# Changing a minibinder against a DUF4397 domain-containing protein

A phenylalanine sits on one strand of the target site, beside a loop that carries an isoleucine. Neighboring strands supply two arginines and several small polar side chains. The target is a DUF4397 domain-containing protein from Bacteroidota, possibly a single domain of it, and the binder is a 64-residue helical miniprotein.

Target sequence: MMKNFLLGIVACTLLLGSCKKDSGSTKSNPKGLSDNSFKIIKPDGSEQTVTISNVSMVTNNEFSYIARFSVGAASTYDRVAVGFSSMPADGEYPVMQPPNGHTSELPAGKAQQNTTFDGVNYFTTTASSGVVTISTVNGKKKVTFENLELSKIGTVVAGGTDLPVGSKITGVIVQP

Starting binder: MTKEEFVRIMVEKAGVSEEDAYYLYRSSNDWGYDAEDLEEILADLDSPMFKLFMDYYEYFIKKR

In silico complex, binder last:
Amino acid sequence: MMKNFLLGIVACTLLLGSCKKDSGSTKSNPKGLSDNSFKIIKPDGSEQTVTISNVSMVTNNEFSYIARFSVGAASTYDRVAVGFSSMPADGEYPVMQPPNGHTSELPAGKAQQNTTFDGVNYFTTTASSGVVTISTVNGKKKVTFENLELSKIGTVVAGGTDLPVGSKITGVIVQP
Amino acid sequence: MTKEEFVRIMVEKAGVSEEDAYYLYRSSNDWGYDAEDLEEILADLDSPMFKLFMDYYEYFIKKR
């Protein structure tokens, strides 16, 4: 009877939205990152840690977390966005490029991630880096990702600076 | 700003087709642009913010 309870716990999270397995520990944060921060890891192994100044949520046709920050001279429009076709339950979401650039067209269970950093746009490719994790800590959703590859889109705007090819992003975004 | 205002400005001042402008409005949040950002973007079509926005449009919407 009690052994079946462990299997039933997984099913219960779908029915009642109650998830009691979550410890609320900050141990799930990537290496040495505080909540609401990310780091850029360059191919030479150097790292740049950035504090997120604001997190907002967009709930129009899809569900996205938008984390704003400032670096460099072109920083006004810098952000990390993580999007889902609908409000995500806790779990792991492999990253993919959304069909036609529309997050609402993502399959269920997938995420997209894109980054504007110091005047340059990047998206995460599907092939290699993979997964955004959603957990709940103290009643707030926490979004974590490790070593997502940054692929440049377009050009460098005035005042901006490219990251080296092969740069990756690791981050922690907490629901506001 | 309203969807209709956004579409009008993009069609009339940025040379985007009406169909693409509607898709772009729908997609902008995916790229981290909220309603205030769109107002700021469309206030100055020569700005770096507009160029960043249009790079996403060109990559994802304009059918490369």

Structures and effects alike are computed rather than measured, with each effect resting on how a predicted interface is rated. Every change is made in the binder and compared with the parent, the best design so far.

## Arg26→Leu

If the binder undergoes Arg26→Leu, its complex with the target is predicted to form about as readily. On helix 2, arginine hydrogen-bonds to target Ser104 and forms a salt bridge with Glu105, whereas leucine only grazes Glu62 and His102. These polar links appear dispensable. The parent stays.

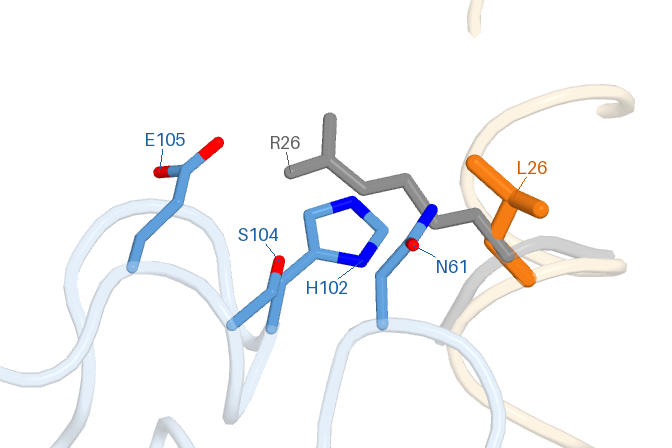
Arg26→Leu near target Ser104 and Glu105, with the old side chain gray, the new one orange and target residues blue. Dashes in these pictures mark polar contacts in a single prediction; the text follows the consensus of the predictions, so the two can differ.

## Glu40→Leu/Leu52→Asp

On this prediction, Glu40→Leu/Leu52→Asp would make binding much weaker. Glu40 on helix 3 hydrogen-bonds to target Tyr77, while Leu52 on helix 4 nestles among target Thr116, Gly119, Val120, Asn121 and Val157. The mutant has no reliable placement and is dropped. Burying a charge in place of leucine is plausibly costly, though either change could be responsible.

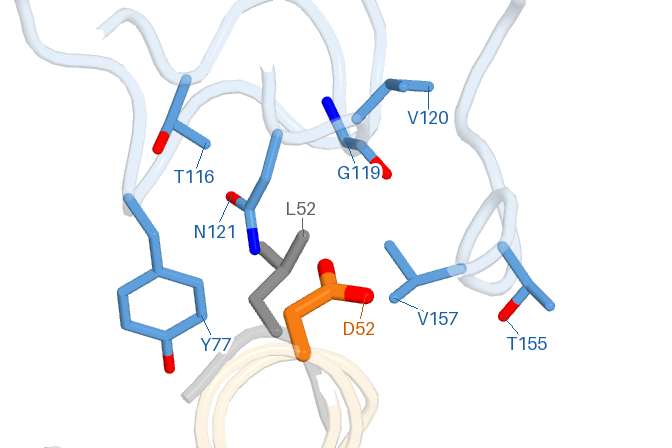
Leu52→Asp, laid onto the parent's pose, near target Thr116, Val120, Asn121 and Val157.

## Trp31→Leu/Asp55→Gln

Trp31→Leu/Asp55→Gln shows a gain in predicted affinity. Position 31 on helix 2 meets the target only lightly with either residue. On helix 4, Gln55 keeps the aspartate's contact with target Gly154 and its hydrogen bond to the Thr155 backbone. It adds another bond to Thr155, while binder Lys51 loses its own. Glutamine's longer reach may help, but the changes are not separated. Both are carried forward.

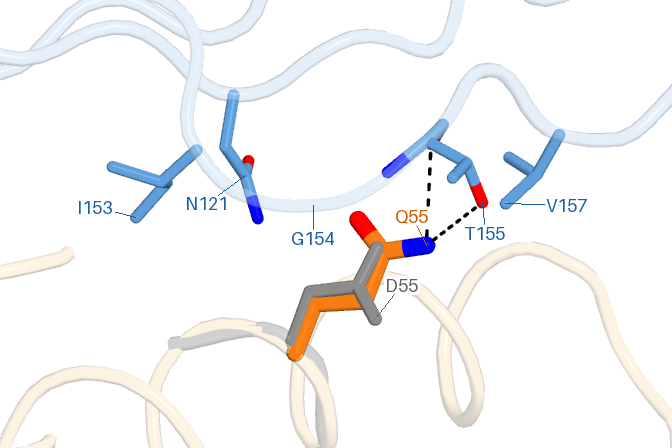
Asp55→Gln beside target Gly154 and Thr155.

## Asp37→Lys

The modelled effect of Asp37→Lys is strongly unfavorable for binding. From helix 3, aspartate forms salt bridges with target Arg68 and Arg79. Lysine would face both arginines with a positive charge, which likely explains why no dependable complex emerges. Asp37 stays.

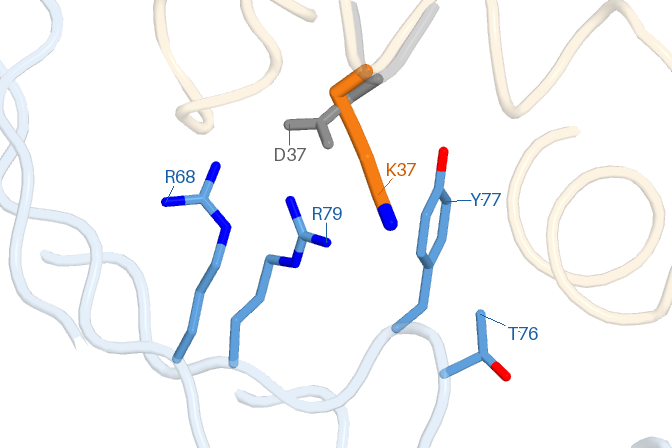
Asp37→Lys, laid onto the parent's pose, with target Arg68, Tyr77 and Arg79.

## Tyr23→Phe/Tyr59→Leu

The predicted interaction of Tyr23→Phe/Tyr59→Leu loses much of the parent's strength. Tyr23 on helix 2 rests against target His102, and Tyr59 on helix 4 covers target Phe123 and Ile153. The mutant cannot be positioned with confidence and is set aside. Losing the ring at 59 is the larger chemical difference and a possible cause, although it is not tested alone.

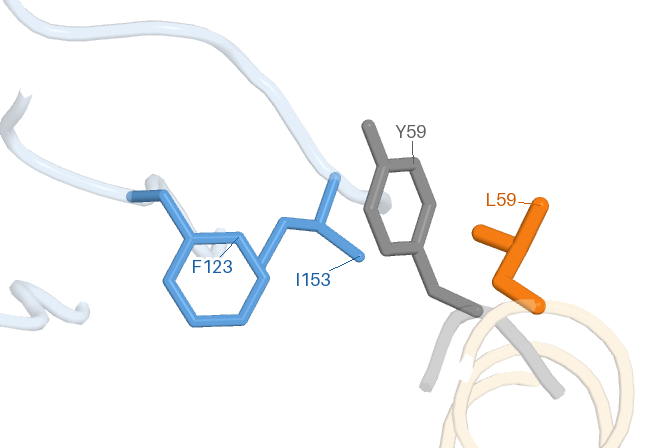
Tyr59→Leu opposite target Phe123 and Ile153.

## Tyr23→Arg/Asn29→Gly

Should Tyr23→Arg/Asn29→Gly be adopted, the target is expected to be held more tightly. Both helix 2 positions actually give up contact: Arg23 merely brushes target His102, and Gly29 loses the asparagine's packing against Val58 and its backbone bond to Ser64. Elsewhere, binder Ser27 gains a hydrogen bond to the target Gly101 backbone, and binder Leu31 and Tyr56 reach target Phe123 as Tyr59 leaves it. The helices may settle more comfortably, though neither change can be credited alone. This mutant becomes the parent.

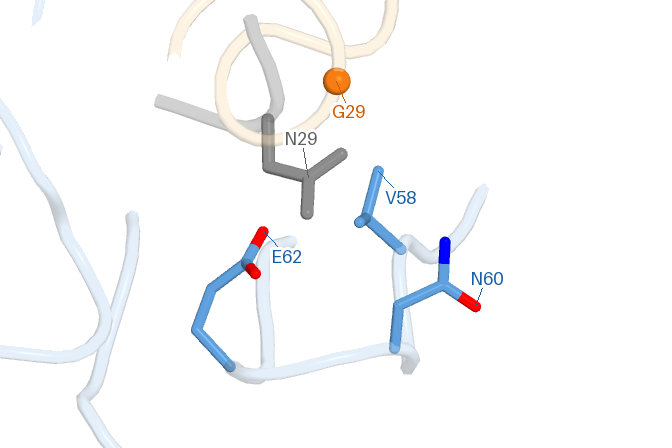
Asn29→Gly near target Val58, Asn60 and Glu62.

## Ile41→Ala/Gln55→Val

With Ile41→Ala/Gln55→Val, the complex is predicted to form far less readily. Ile41 on helix 3 has no lasting target contact, so alanine might instead loosen the binder's own packing. Valine lacks the amide with which Gln55 can bond to the target Thr155 backbone, and its branched side chain suits a helix less well. The mutant finds no clear placement and is dropped.

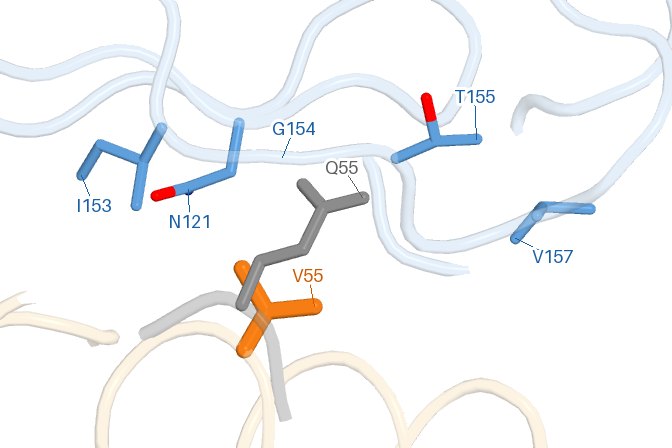
Gln55→Val beside target Gly154 and Thr155.

## Asp37→Tyr/Gln55→Ile

As modelled, Asp37→Tyr/Gln55→Ile would make binding much weaker. In this parent, Asp37 pairs with target Arg68 and hydrogen-bonds to Tyr77. Tyrosine removes that charge, while isoleucine removes the polar group facing target Thr155. Either loss could explain the lack of a reliable complex, and the parent is kept.

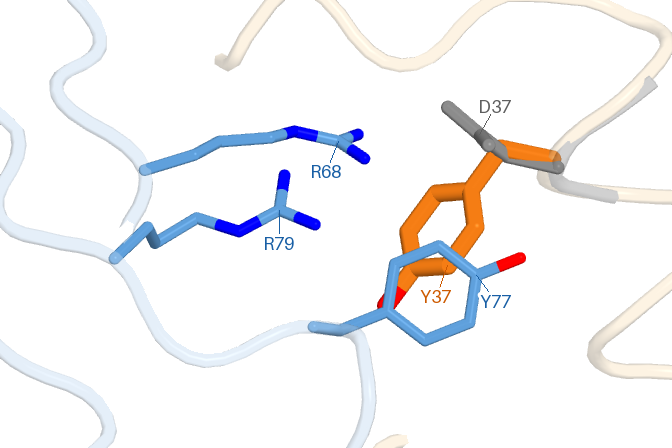
Asp37→Tyr, laid onto the parent's pose, with target Arg68, Tyr77 and Arg79.

## Phe60→Leu

Phe60→Leu brings a large loss in predicted affinity. The helix 4 ring lies against target Gln97, Phe123 and Ile153, and with leucine the binder has no well-defined position. Since leucine is also hydrophobic, the patch probably needs the ring's size and flat face. Phe60 stays.

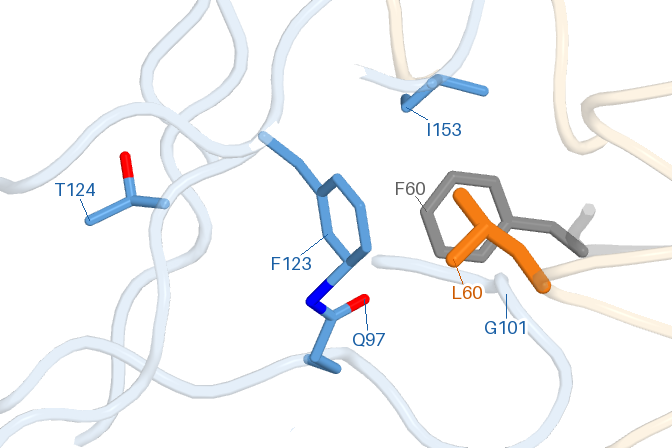
Phe60→Leu among target Gln97, Phe123 and Ile153.

## Leu31→Phe

The computed effect of Leu31→Phe is strongly favorable for binding. Leucine contacts target Phe123 and makes a backbone hydrogen bond to Arg79, whereas phenylalanine only skims Ala81, Gln112 and Asn114, so its own contacts do not explain the gain. The binder shifts, however: its Gly29 and Asp30 gain hydrogen bonds to target Ser64, while its Arg26 and Ser27 let go of the target loop around His102. The ring may seat helix 2 better against the strands. Phe31 is carried forward.

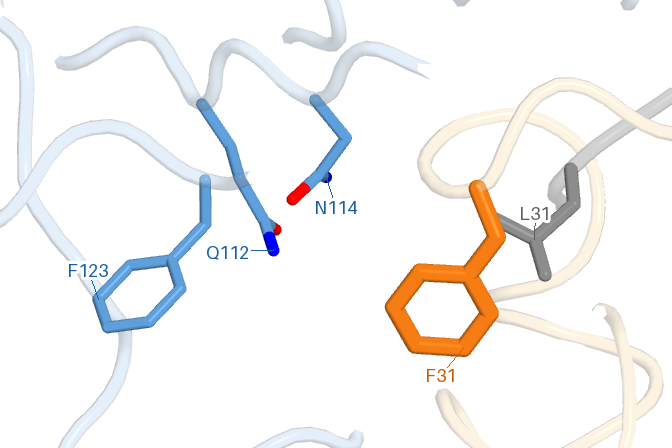
Leu31→Phe near target Gln112, Asn114 and Phe123.

## Arg64→Lys

The predicted interaction of Arg64→Lys keeps roughly the parent's strength. The binder's terminal arginine hardly reaches target Asn100, and lysine makes no steady contact, although binder Lys63 now meets target His102. Exchanging positive residues at this fringe seems to matter little. The parent stands.

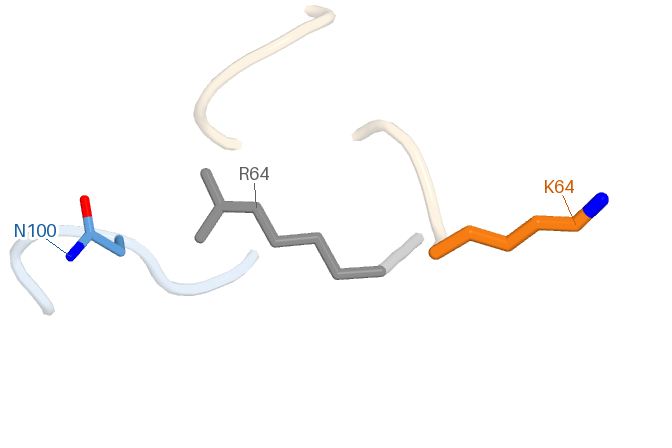
Arg64→Lys near target Asn100.

## Asp34→Asn

Should Asp34→Asn be adopted, the target is expected to be held about equally tightly. This loop aspartate hydrogen-bonds to target Ser56 and forms a salt bridge with Arg68. Asparagine loses both, while binder Tyr56 gains bonds to the backbone of target Thr115 and Tyr122. Those may compensate, or Asp37 may supply enough negative charge. The change is not kept.

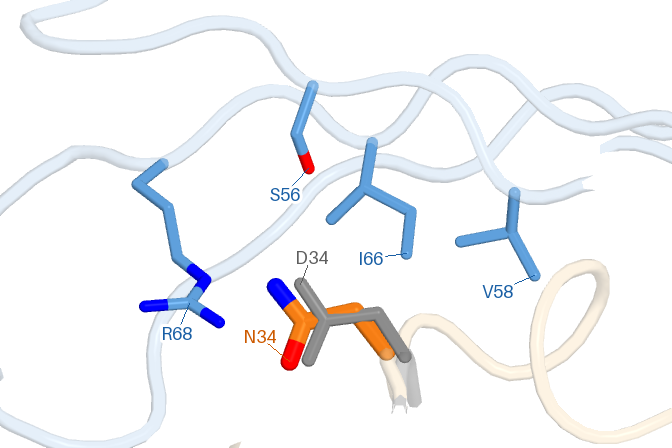
Asp34→Asn near target Ser56 and Arg68.

## Tyr56→Thr

If the binder undergoes Tyr56→Thr, the modelled complex forms about as readily. The helix 4 tyrosine lies across target Asn114, Asn121 and Ile153, while threonine just reaches Asn121. Despite its broad contact, this ring appears replaceable by a small neutral residue. The parent is unchanged.

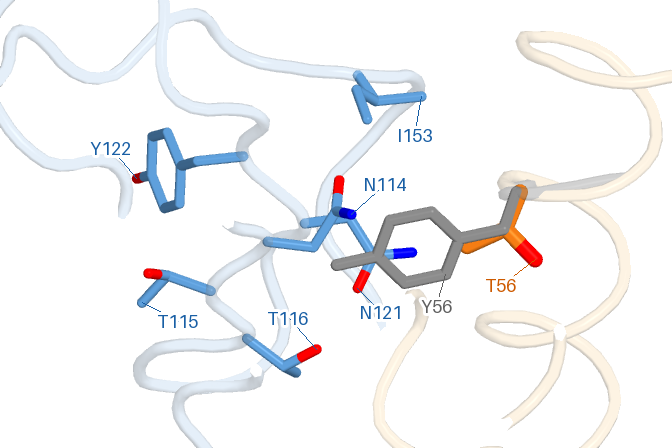
Tyr56→Thr near target Asn114, Asn121 and Ile153.

## Tyr59→Phe

On this prediction, Tyr59→Phe would make binding little different. Both rings sit against target Phe123 and Ile153, suggesting that the hydroxyl adds little. This fits the earlier suspicion about leucine here without proving it. Tyr59 stays.

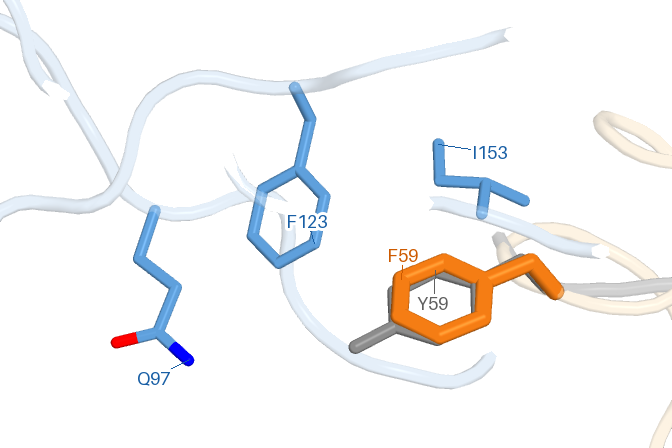
Tyr59→Phe against target Phe123 and Ile153.

## Met49→Val

Met49→Val leaves predicted affinity essentially unchanged. Either helix 4 side chain leans on target Tyr77, so a shorter hydrophobic group seems sufficient. Binder Tyr33 and Asp37 also gain packing against that ring, while Leu52 loses some of its own contacts. The parent is retained.

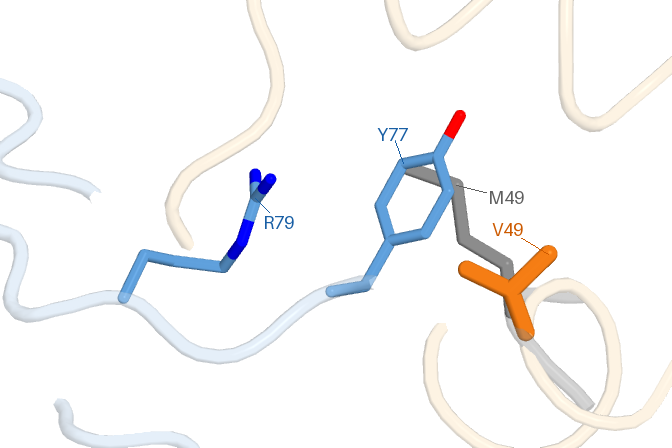
Met49→Val beside target Tyr77 and Arg79.

## Arg23→Tyr/Tyr56→Asp

The predicted effect of Arg23→Tyr/Tyr56→Asp is strongly unfavorable for binding. Arg23 scarcely meets the target, whereas the restored tyrosine contacts His102 and Ser104. Asp56 trades the ring's packing against target Asn114, Asn121 and Ile153 for a hydrogen bond to Asn121. Because threonine is tolerated at 56, a partly buried charge is a likelier problem than the missing ring, though Tyr23 may also contribute. The mutant is dropped.

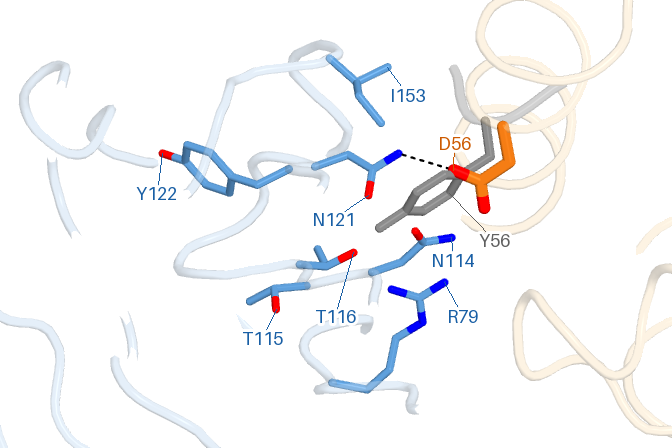
Tyr56→Asp near target Asn114, Asn121 and Ile153.

## Arg26→Phe/Arg64→Lys

The modelled interaction of Arg26→Phe/Arg64→Lys keeps about the parent's strength. Phe26 gives up the hydrogen bond to target Ser104 and lies along Asn61, Glu62 and Glu105, while Lys64 again has no stable contact. As with leucine earlier, position 26 seems permissive. Neither change is kept.

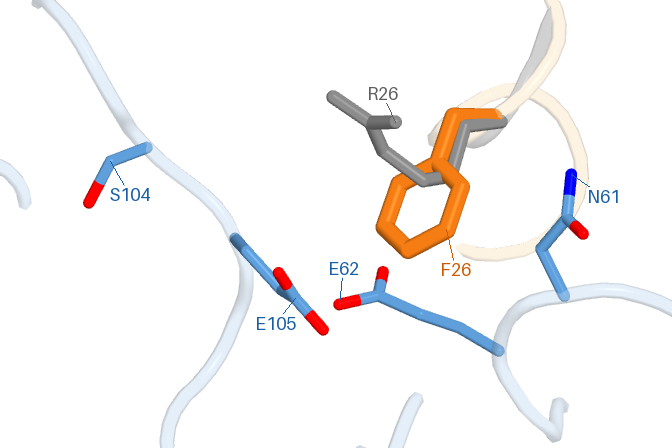
Arg26→Phe among target Asn61, Glu62, Ser104 and Glu105.

## Tyr25→His/Gly32→Tyr

Should Tyr25→His/Gly32→Tyr be adopted, the target is expected to be held far more weakly. Tyr25 on helix 2 only brushes target Asn60 and Asn61, while Gly32 in the following loop makes a backbone hydrogen bond to target Arg79. A ring there could crowd the strands or distort the turn, though His25 is not ruled out. The mutant has no trustworthy placement and is set aside.

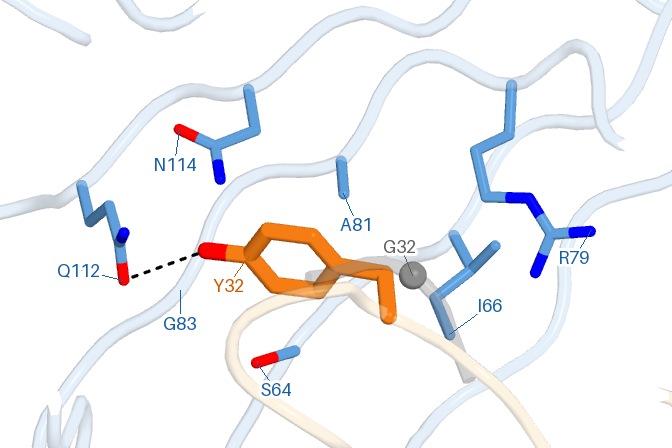
Gly32→Tyr near target Ile66, Arg79 and Ala81.

## Asp30→Gln/Tyr33→Lys

With Asp30→Gln/Tyr33→Lys, the complex is predicted to form far less readily. Despite lying near the like charge of target Glu62, Asp30 on helix 2 bonds to target Ser64 through side chain and backbone, and to Asn114 through its backbone. Loop residue Tyr33 lightly meets target Val58, Ile66 and Arg79. Glutamine may disturb the short hydrogen-bonding arrangement, and lysine may repel Arg79. No reliable complex emerges, so the parent stays.

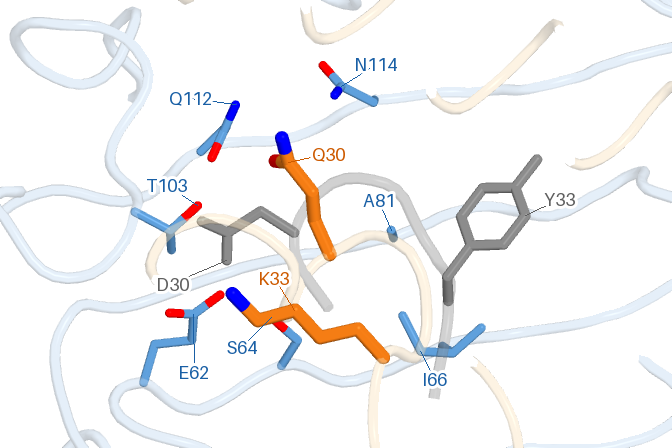
Asp30→Gln/Tyr33→Lys near target Glu62, Ser64, Ile66 and Asn114.

## The resulting design

The best design carries Tyr23→Arg/Asn29→Gly/Trp31→Phe/Asp55→Gln. It has a confidently modelled interface and is predicted to bind far better than the start.

Final binder: MTKEEFVRIMVEKAGVSEEDAYRLYRSSGDFGYDAEDLEEILADLDSPMFKLFMQYYEYFIKKR

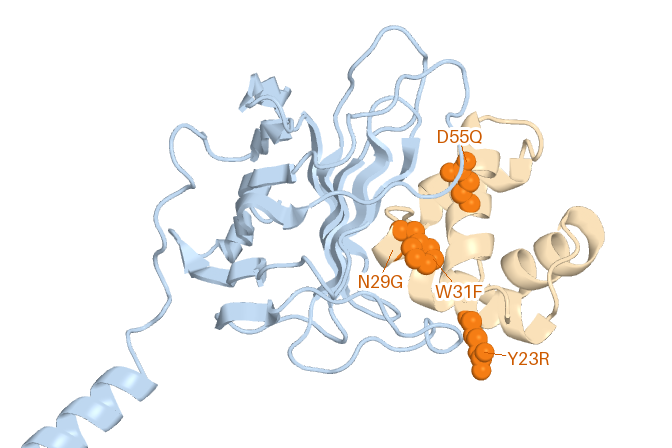
The whole final complex, with the target pale blue, the binder pale orange and side chains that differ from the start as orange spheres.

## What this target wants

The predictions favor aromatic cover for target Phe123 and Ile153, with phenylalanine at binder position 60 and either tyrosine or phenylalanine at 59. They also favor an acidic residue at 37, facing target Arg68 and Arg79, and phenylalanine over leucine at 31, where the benefit accompanies a shift that bonds binder Gly29 and Asp30 to target Ser64.

Evidence from paired changes is less certain, but supports hydrophobic Leu52 against target Val157, polar Gln55 beside the target Thr155 backbone, and keeping the binder's Gly29, Asp30, Gly32 and Tyr33. Binder positions 26, 34, 49 and 64 tolerate the replacements tried, and 56 accepts threonine.

The clearest changes to avoid are lysine at 37 and leucine at 60. Aspartate at 52 or 56, branched hydrophobic residues at 55 and a bulky residue at 32 are also suspect, though each appears only alongside another change.